Changing a minibinder against a Bacteroidota transferase

The target is a transferase from Bacteroidota.

Target sequence: MKEIYALGVGHNTPVFIDLAESCGYKIAGLYHYNSERTNEFDHGFKILGSFDDLFDEDNSLTDKNFLLTMGNNEIRKTLTHKIVQKGGKVPTIIHPSAIISRFAKISNTGVYISAFSHIQADTIIDEGVIILSGVNISHTNHIHPYCFIAGGATIGAYTELEDEVFVGQGALTISGKVSKIGRKAYIGARSLVTKSINPNSIVKGSPAKTISCNNMNL

Starting minibinder: SRSAELAERLIKAKSRSEIKSVAAEILEEAKKRGEEVIYDLLANVPPEDEAFNNLMKTLLSFNDRYGGFDEIDDEELEMAIEEYEKSR

Here is the predicted structure of the unmutated complex.
Amino acid sequence: MKEIYALGVGHNTPVFIDLAESCGYKIAGLYHYNSERTNEFDHGFKILGSFDDLFDEDNSLTDKNFLLTMGNNEIRKTLTHKIVQKGGKVPTIIHPSAIISRFAKISNTGVYISAFSHIQADTIIDEGVIILSGVNISHTNHIHPYCFIAGGATIGAYTELEDEVFVGQGALTISGKVSKIGRKAYIGARSLVTKSINPNSIVKGSPAKTISCNNMNL
Amino acid sequence: SRSAELAERLIKAKSRSEIKSVAAEILEEAKKRGEEVIYDLLANVPPEDEAFNNLMKTLLSFNDRYGGFDEIDDEELEMAIEEYEKSR
Repeated sequence: MKEIYALGVGHNTPVFIDLAESCGYKIAGLYHYNSERTNEFDHGFKILGSFDDLFDEDNSLTDKNFLLTMGNNEIRKTLTHKIVQKGGKVPTIIHPSAIISRFAKISNTGVYISAFSHIQADTIIDEGVIILSGVNISHTNHIHPYCFIAGGATIGAYTELEDEVFVGQGALTISGKVSKIGRKAYIGARSLVTKSINPNSIVKGSPAKTISCNNMNL
Repeated sequence: SRSAELAERLIKAKSRSEIKSVAAEILEEAKKRGEEVIYDLLANVPPEDEAFNNLMKTLLSFNDRYGGFDEIDDEELEMAIEEYEKSR
């Protein structure tokens, strides 16, 4: 069995452990963001130390596999880069029930694709992207690094999702009407997105509307 | 308003413990009143305040991927608070 160490001890951690185990990984232990839970057990797995312990200069990460179990895009990006810089690996993990077109291109680093998701032809999935269960990614998309696509969402064709985009549960983007979703944009759950979204924007609703600031300073 | 007060207190908070305290109040209010609490907070702060917006996106994400504010991820919250503090 291939060993893998998990970063994070949160509500989602068992979900990502299930995903890793579905691909034949054995969890060698957990790391928590601080030292307060070191040597405790969570769901039967030992918490080996803090992130500081993990990244200590005397601790070699070479040839070790790591699983990131948090949903925050920037946190996953930062931790992935630190792991790789110290010679560790963050392998891509795809649930066996996911359907992946042979014409899709998926990064080997940090991509998690959960059960019953469908990745269609000519779609490109960059590193660190999380795709939860039951997601439908249509054809000819480019999903940039560290996006998060929550369960049941549907991404229409011909769409570019820039870095660190969040797509909430069950959101839908319309093919041909949405060409770009800007960097760090946030799409609320069940939103119907009918046009491209500017970077850093937060949208919600059906049809989706951008959240406006009432107290703008010029 | 309650949202305007919370937004102002969060922006003015200097220490991590102050930031944690305000964040806990925001989440408690959101548990009672729903996600509109956080959208109201965002409406009281310029969108170019990236630190504020990133923290609010973290709070919203618990609702939009975990099914509400009753099952927040304490680890992600703590790490987001640390990042907010560093960005100030």

The structures here are computer models, so every effect on binding is a prediction, not a measurement.

Problem: What do Y39->F and L42->Y in the binder's helix 3 do alongside N54->L in helix 4?

Solution: The mutant ranks far lower than the start. Y39 lay against target K204 and I211, L42 against I202, and N54 only grazed K184. The model cannot place the mutant reliably, so contacts cannot identify the cause.

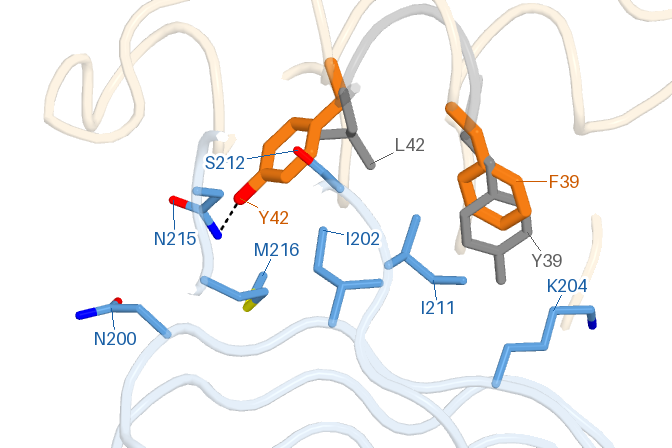
Y39->F and L42->Y near target I202, K204 and I211, with old side chains gray, new ones orange and target residues blue. Each close-up shows one of several predicted models, with close polar atoms joined by dashes; the text goes by what most predictions agree on, which may be fewer bonds.

Problem: How does the binder fare with L60->A in helix 4 and E78->N in helix 5?

Solution: It comes out behind in the prediction. A60 keeps leucine's contacts with target Y186, though a methyl group probably covers less of the ring. N78 stays against target Y33 and adds a hydrogen bond, while binder I72 loses its backbone bond to target H11.

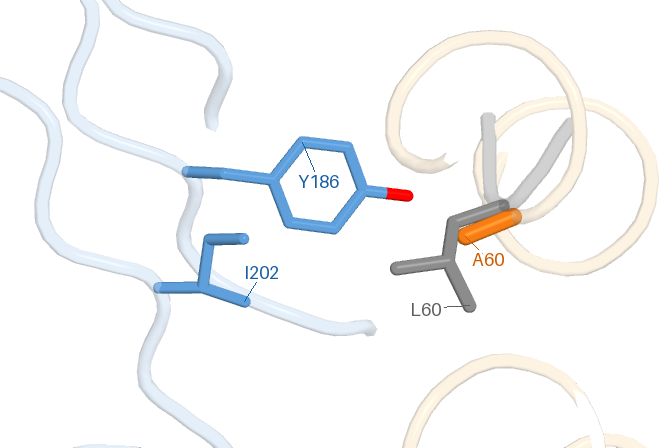
L60->A beside target Y186 and I202.

Problem: What about E50->M and K57->F, both in helix 4?

Solution: The pair is predicted to be strongly deleterious, with no dependable bound structure. E50 hardly reached target N200, but K57 lay along target Y186 and I202 and hydrogen-bonded to the K184 backbone. A phenyl ring cannot make that bond, which may contribute.

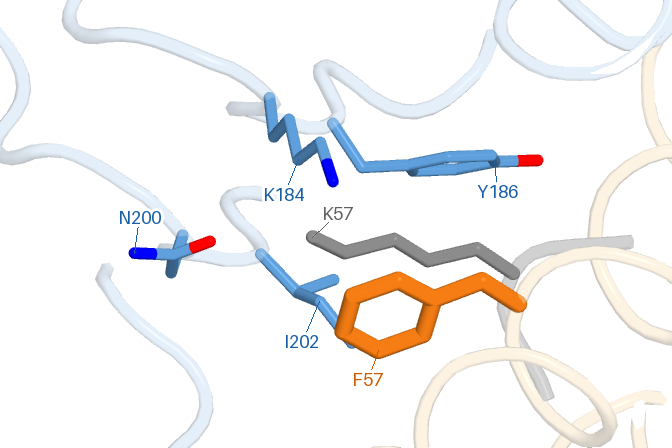
K57->F among target K184, Y186, N200 and I202.

Problem: What happens with Y39->M and N44->Q in helix 3, plus P47->Y in the following loop?

Solution: This mutant ranks lower. M39 still meets target K204 and I211, and Y47 reaches M216, but Q44 drops the hydrogen bond to target N215. Binder E35 replaces E36 as the salt-bridge partner of K204.

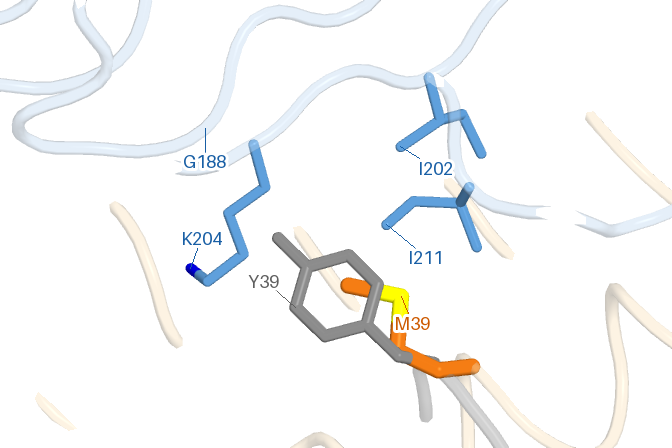
Y39->M near target I202, K204 and I211.

Problem: How do A43->K in helix 3 and E83->M in helix 5 affect the design?

Solution: They are predicted to boost binding, and this becomes the best design so far. K43 preserves alanine's backbone hydrogen bond with target N214. E83 sat near the like charge of target E74, whereas uncharged M83 rests on E74 and I75. Trading repulsion for packing is a plausible explanation, though neither change is tested alone.

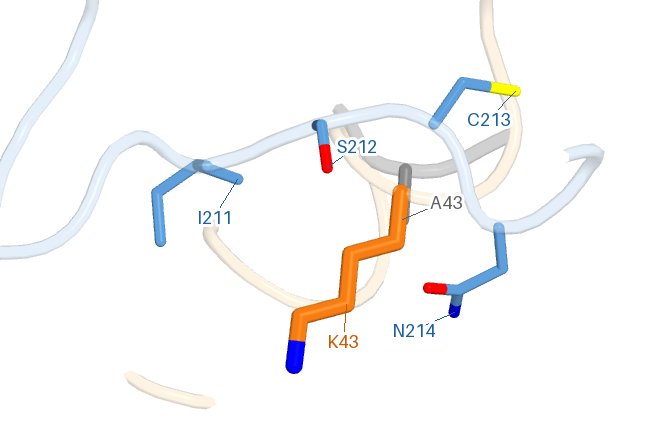
A43->K alongside target I211 through N214.

Problem: With K43 and M83 in place, what do K57->Q and L60->I in helix 4 and D73->S in the next loop do?

Solution: The mutant falls far behind in the prediction. Q57 keeps the bond to the target K184 backbone but loses the one K57 now makes to N200. I60 touches target Y186 without leucine's backbone bond, and S73 gives up a marginal contact. Binder S61 also leaves target F166, suggesting that helix 4 sits less snugly.

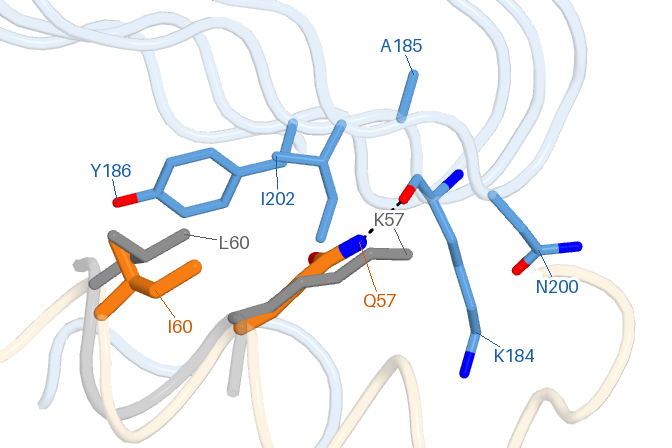
K57->Q and L60->I near target K184, Y186, N200 and I202.

Problem: What comes of Y39->R, E78->D and the loop change E71->I?

Solution: They are predicted to diminish binding sharply. R39 puts a positive charge beside target K204, where tyrosine offered a neutral ring, so repulsion is a likely factor. I71 and D78 stay against target H11 and Y33, respectively, but binder S61 and D64 lose touch with target F166.

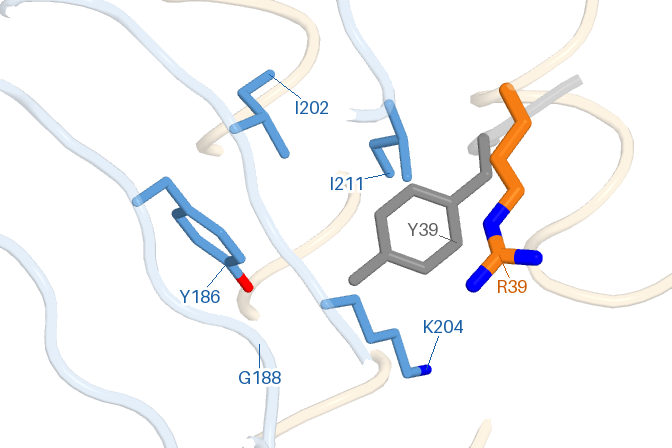
Y39->R next to target K204 and I211.

Problem: What if D64->L in helix 4 joins Y66->L and D73->L in the loop beyond?

Solution: The combination is predicted to be deleterious. L64 still touches target F166 and A189, but lacks aspartate's hydrogen bond to Y186 and its contact with G188. L66 abandons tyrosine's bond to target N12, and L73 finds no lasting partner. Leucine seems a poor substitute where polar groups were in use.

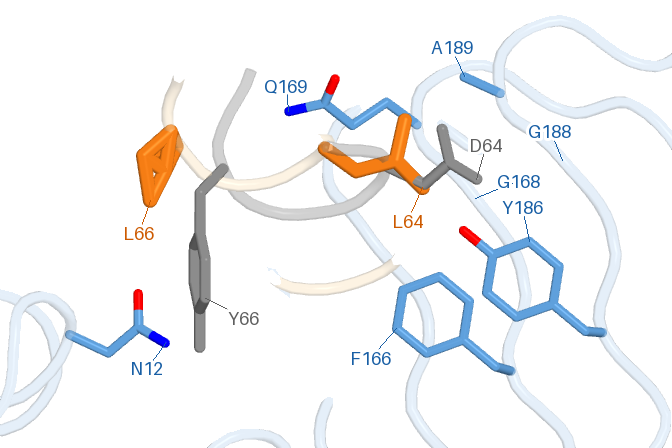
D64->L and Y66->L near target N12, F166, Y186 and A189.

Problem: What is the effect of E75->A, E76->G and M79->V in helix 5?

Solution: The mutant ranks much lower and has no reliable docked model. E75 hydrogen-bonded to the backbone of target V9 and Y33, E76 to that of G71 and N72, and M79 nestled against Y33, F51 and I75. The smaller replacements presumably lack the reach and polar tips for these jobs.

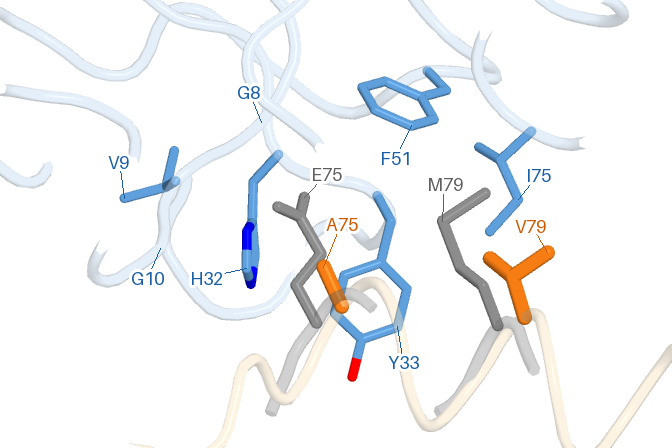
E75->A and M79->V near target V9, Y33, F51 and I75.

Problem: How do V37->E in helix 3, D73->V and E75->D perform?

Solution: They come out behind in the prediction. Position 37 stays off the target, and position 73 only brushes it. D75 keeps glutamate's backbone partners and adds a bond to target H32, so local contacts do not explain the drop. Farther away, binder D64 loses its bond to target Y186.

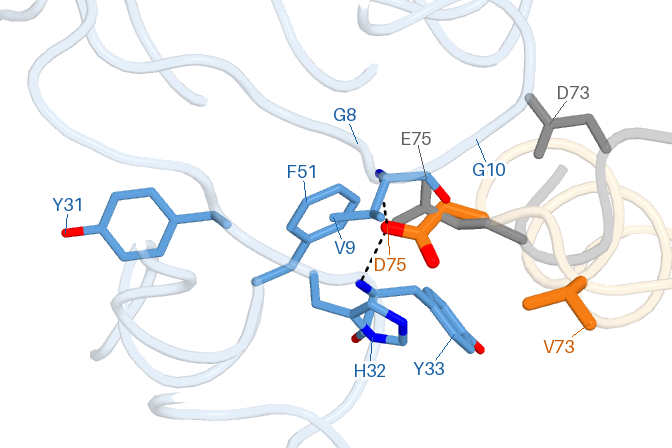
E75->D and D73->V, with target V9, G10, H32 and Y33.

Problem: What follows from K43->D, E76->L and, in helix 4, R65->E?

Solution: Predicted binding is greatly diminished. The binder shifts, and D43 loses the backbone bond with target N214. R65 lay against target F148 and F166, but E65 moves to H11, M70 and G71. L76 cannot supply glutamate's side-chain hydrogen bonds and ends up against target Y33.

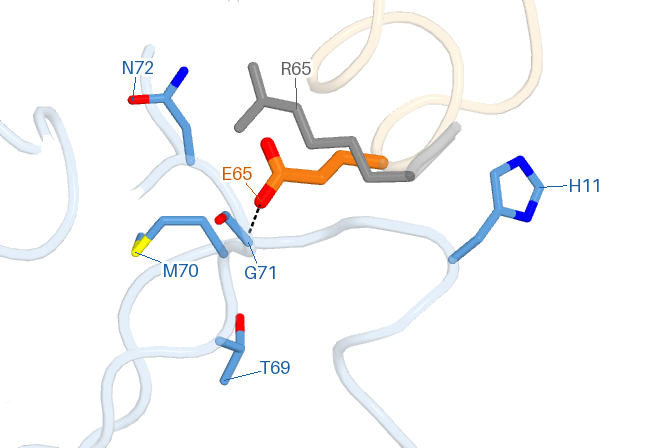
R65->E near target H11, M70 and G71, with the old binder overlaid on the new pose.

Problem: What do K57->W, E76->V and the loop change V45->I do together?

Solution: The mutant ranks far lower, and its position on the target is uncertain. V45 only skimmed target C213. Bulky tryptophan and short, nonpolar valine replace side chains that hydrogen-bonded to target backbone, making them the likelier causes.

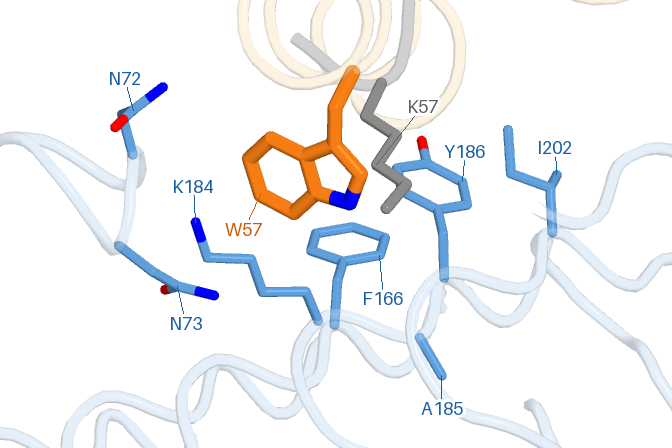
K57->W near target K184, Y186 and I202.

Problem: Where do L42->N, R65->F and E71->D leave the design?

Solution: They are predicted to be neutral and are not carried forward. N42 largely lets go of target I202, which binder Y39 picks up. F65 keeps target F148 and trades G71 and F166 for N12 and L132, suggesting that a ring can stand in for arginine. D71 gains a backbone bond to target H11 as binder I72 loses its own.

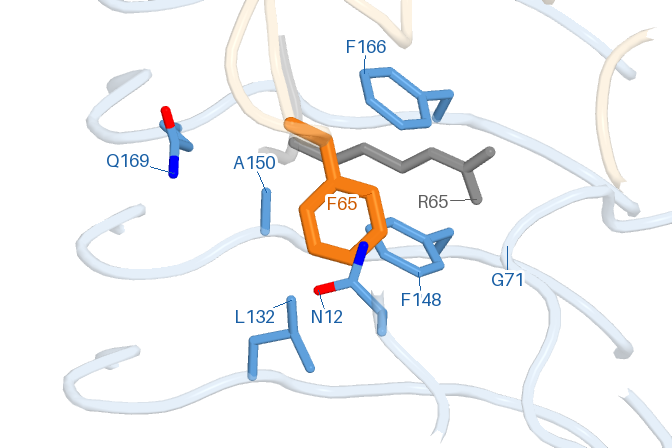
R65->F among target N12, L132, F148 and F166.

Problem: What about E71->D with L41->I and N44->E in helix 3?

Solution: This set is predicted to be beneficial and becomes the best design so far. N44 had been left grazing target C213, whereas E44 hydrogen-bonds to N215, perhaps helped by its longer reach. Binder K43 also gains contact with target I211. I41 stays off the target and D71 remains against H11, and no single change can take the credit.

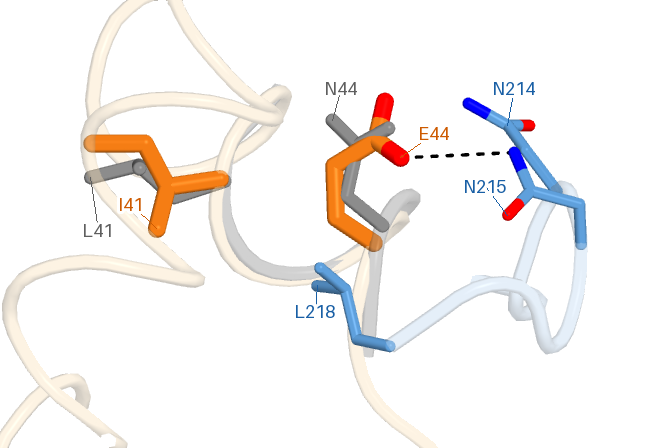
N44->E and L41->I, with target N214 and N215.

Problem: Building on that design, what do I72->V in the loop and A80->Q in helix 5 do?

Solution: The mutant ranks about level and is not kept. V72 loses the backbone bond to target H11, while Q80 reaches target N72 with a hydrogen bond that alanine's side chain cannot form. The effects may cancel, or both may be small.

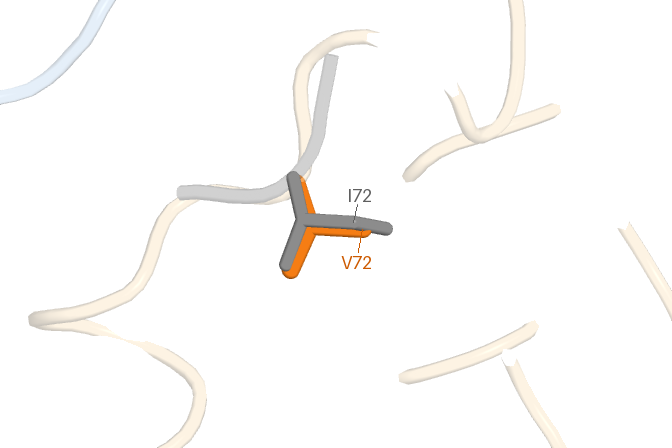
I72->V, with no target residue near enough to draw.

Problem: How do K57->R, R65->Q and the loop change P46->E fare?

Solution: They come out far behind in the prediction. R57 retains lysine's contacts, but E46 leaves target M216, Q65 loses F166, and binder K43 parts from I211 and N214. The lost packing may matter more than the swap of basic residues.

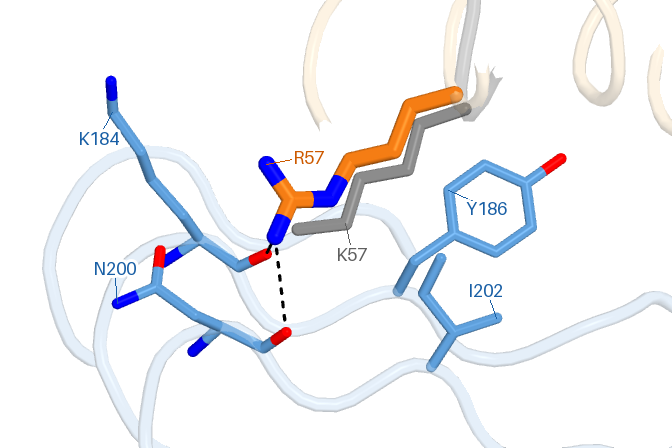
K57->R among target K184, Y186, N200 and I202.

The best design overall carries L41->I, A43->K, N44->E, E71->D and E83->M. It ranks far higher than the start, with a confidently predicted interface.

Final sequence: SRSAELAERLIKAKSRSEIKSVAAEILEEAKKRGEEVIYDILKEVPPEDEAFNNLMKTLLSFNDRYGGFDDIDDEELEMAIEMYEKSR

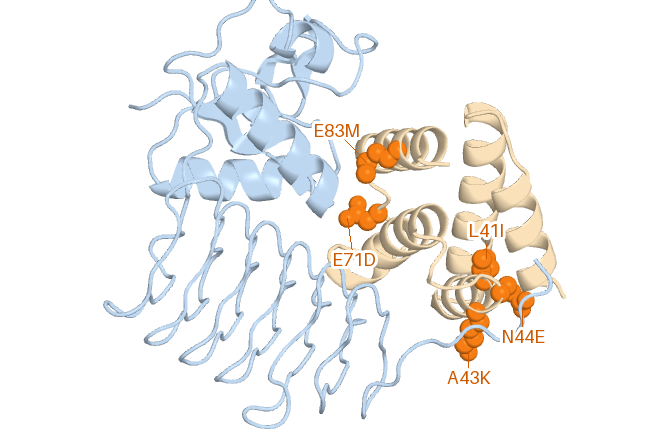
The final complex, with the target pale blue, the binder pale orange and the changed side chains as orange spheres.

The predictions favor a binder that meets this target with three helices, although the grouped changes make each preference an inference. In helix 3, they favor an acidic E36 and a neutral Y39 by target K204, with K43 and E44 along target I211 to N215.

In helix 4, they favor lysine at 57, reaching the backbone of target K184 and N200, with L60, S61 and a polar D64 around target Y186 and F166. Position 65 appears to need a large side chain against target F148, either arginine or phenylalanine.

In helix 5, they favor glutamates at 75 and 76 to hydrogen-bond with target backbone, and methionines at 79 and 83 to cover the patch around target I75.

They disfavor like charges beside target K204 or E74, aromatic rings at 57, and the loss of hydrogen-bonding side chains at 64, 75 and 76. Even conservative changes need checking, since a mutant can keep its local contacts and still rank lower.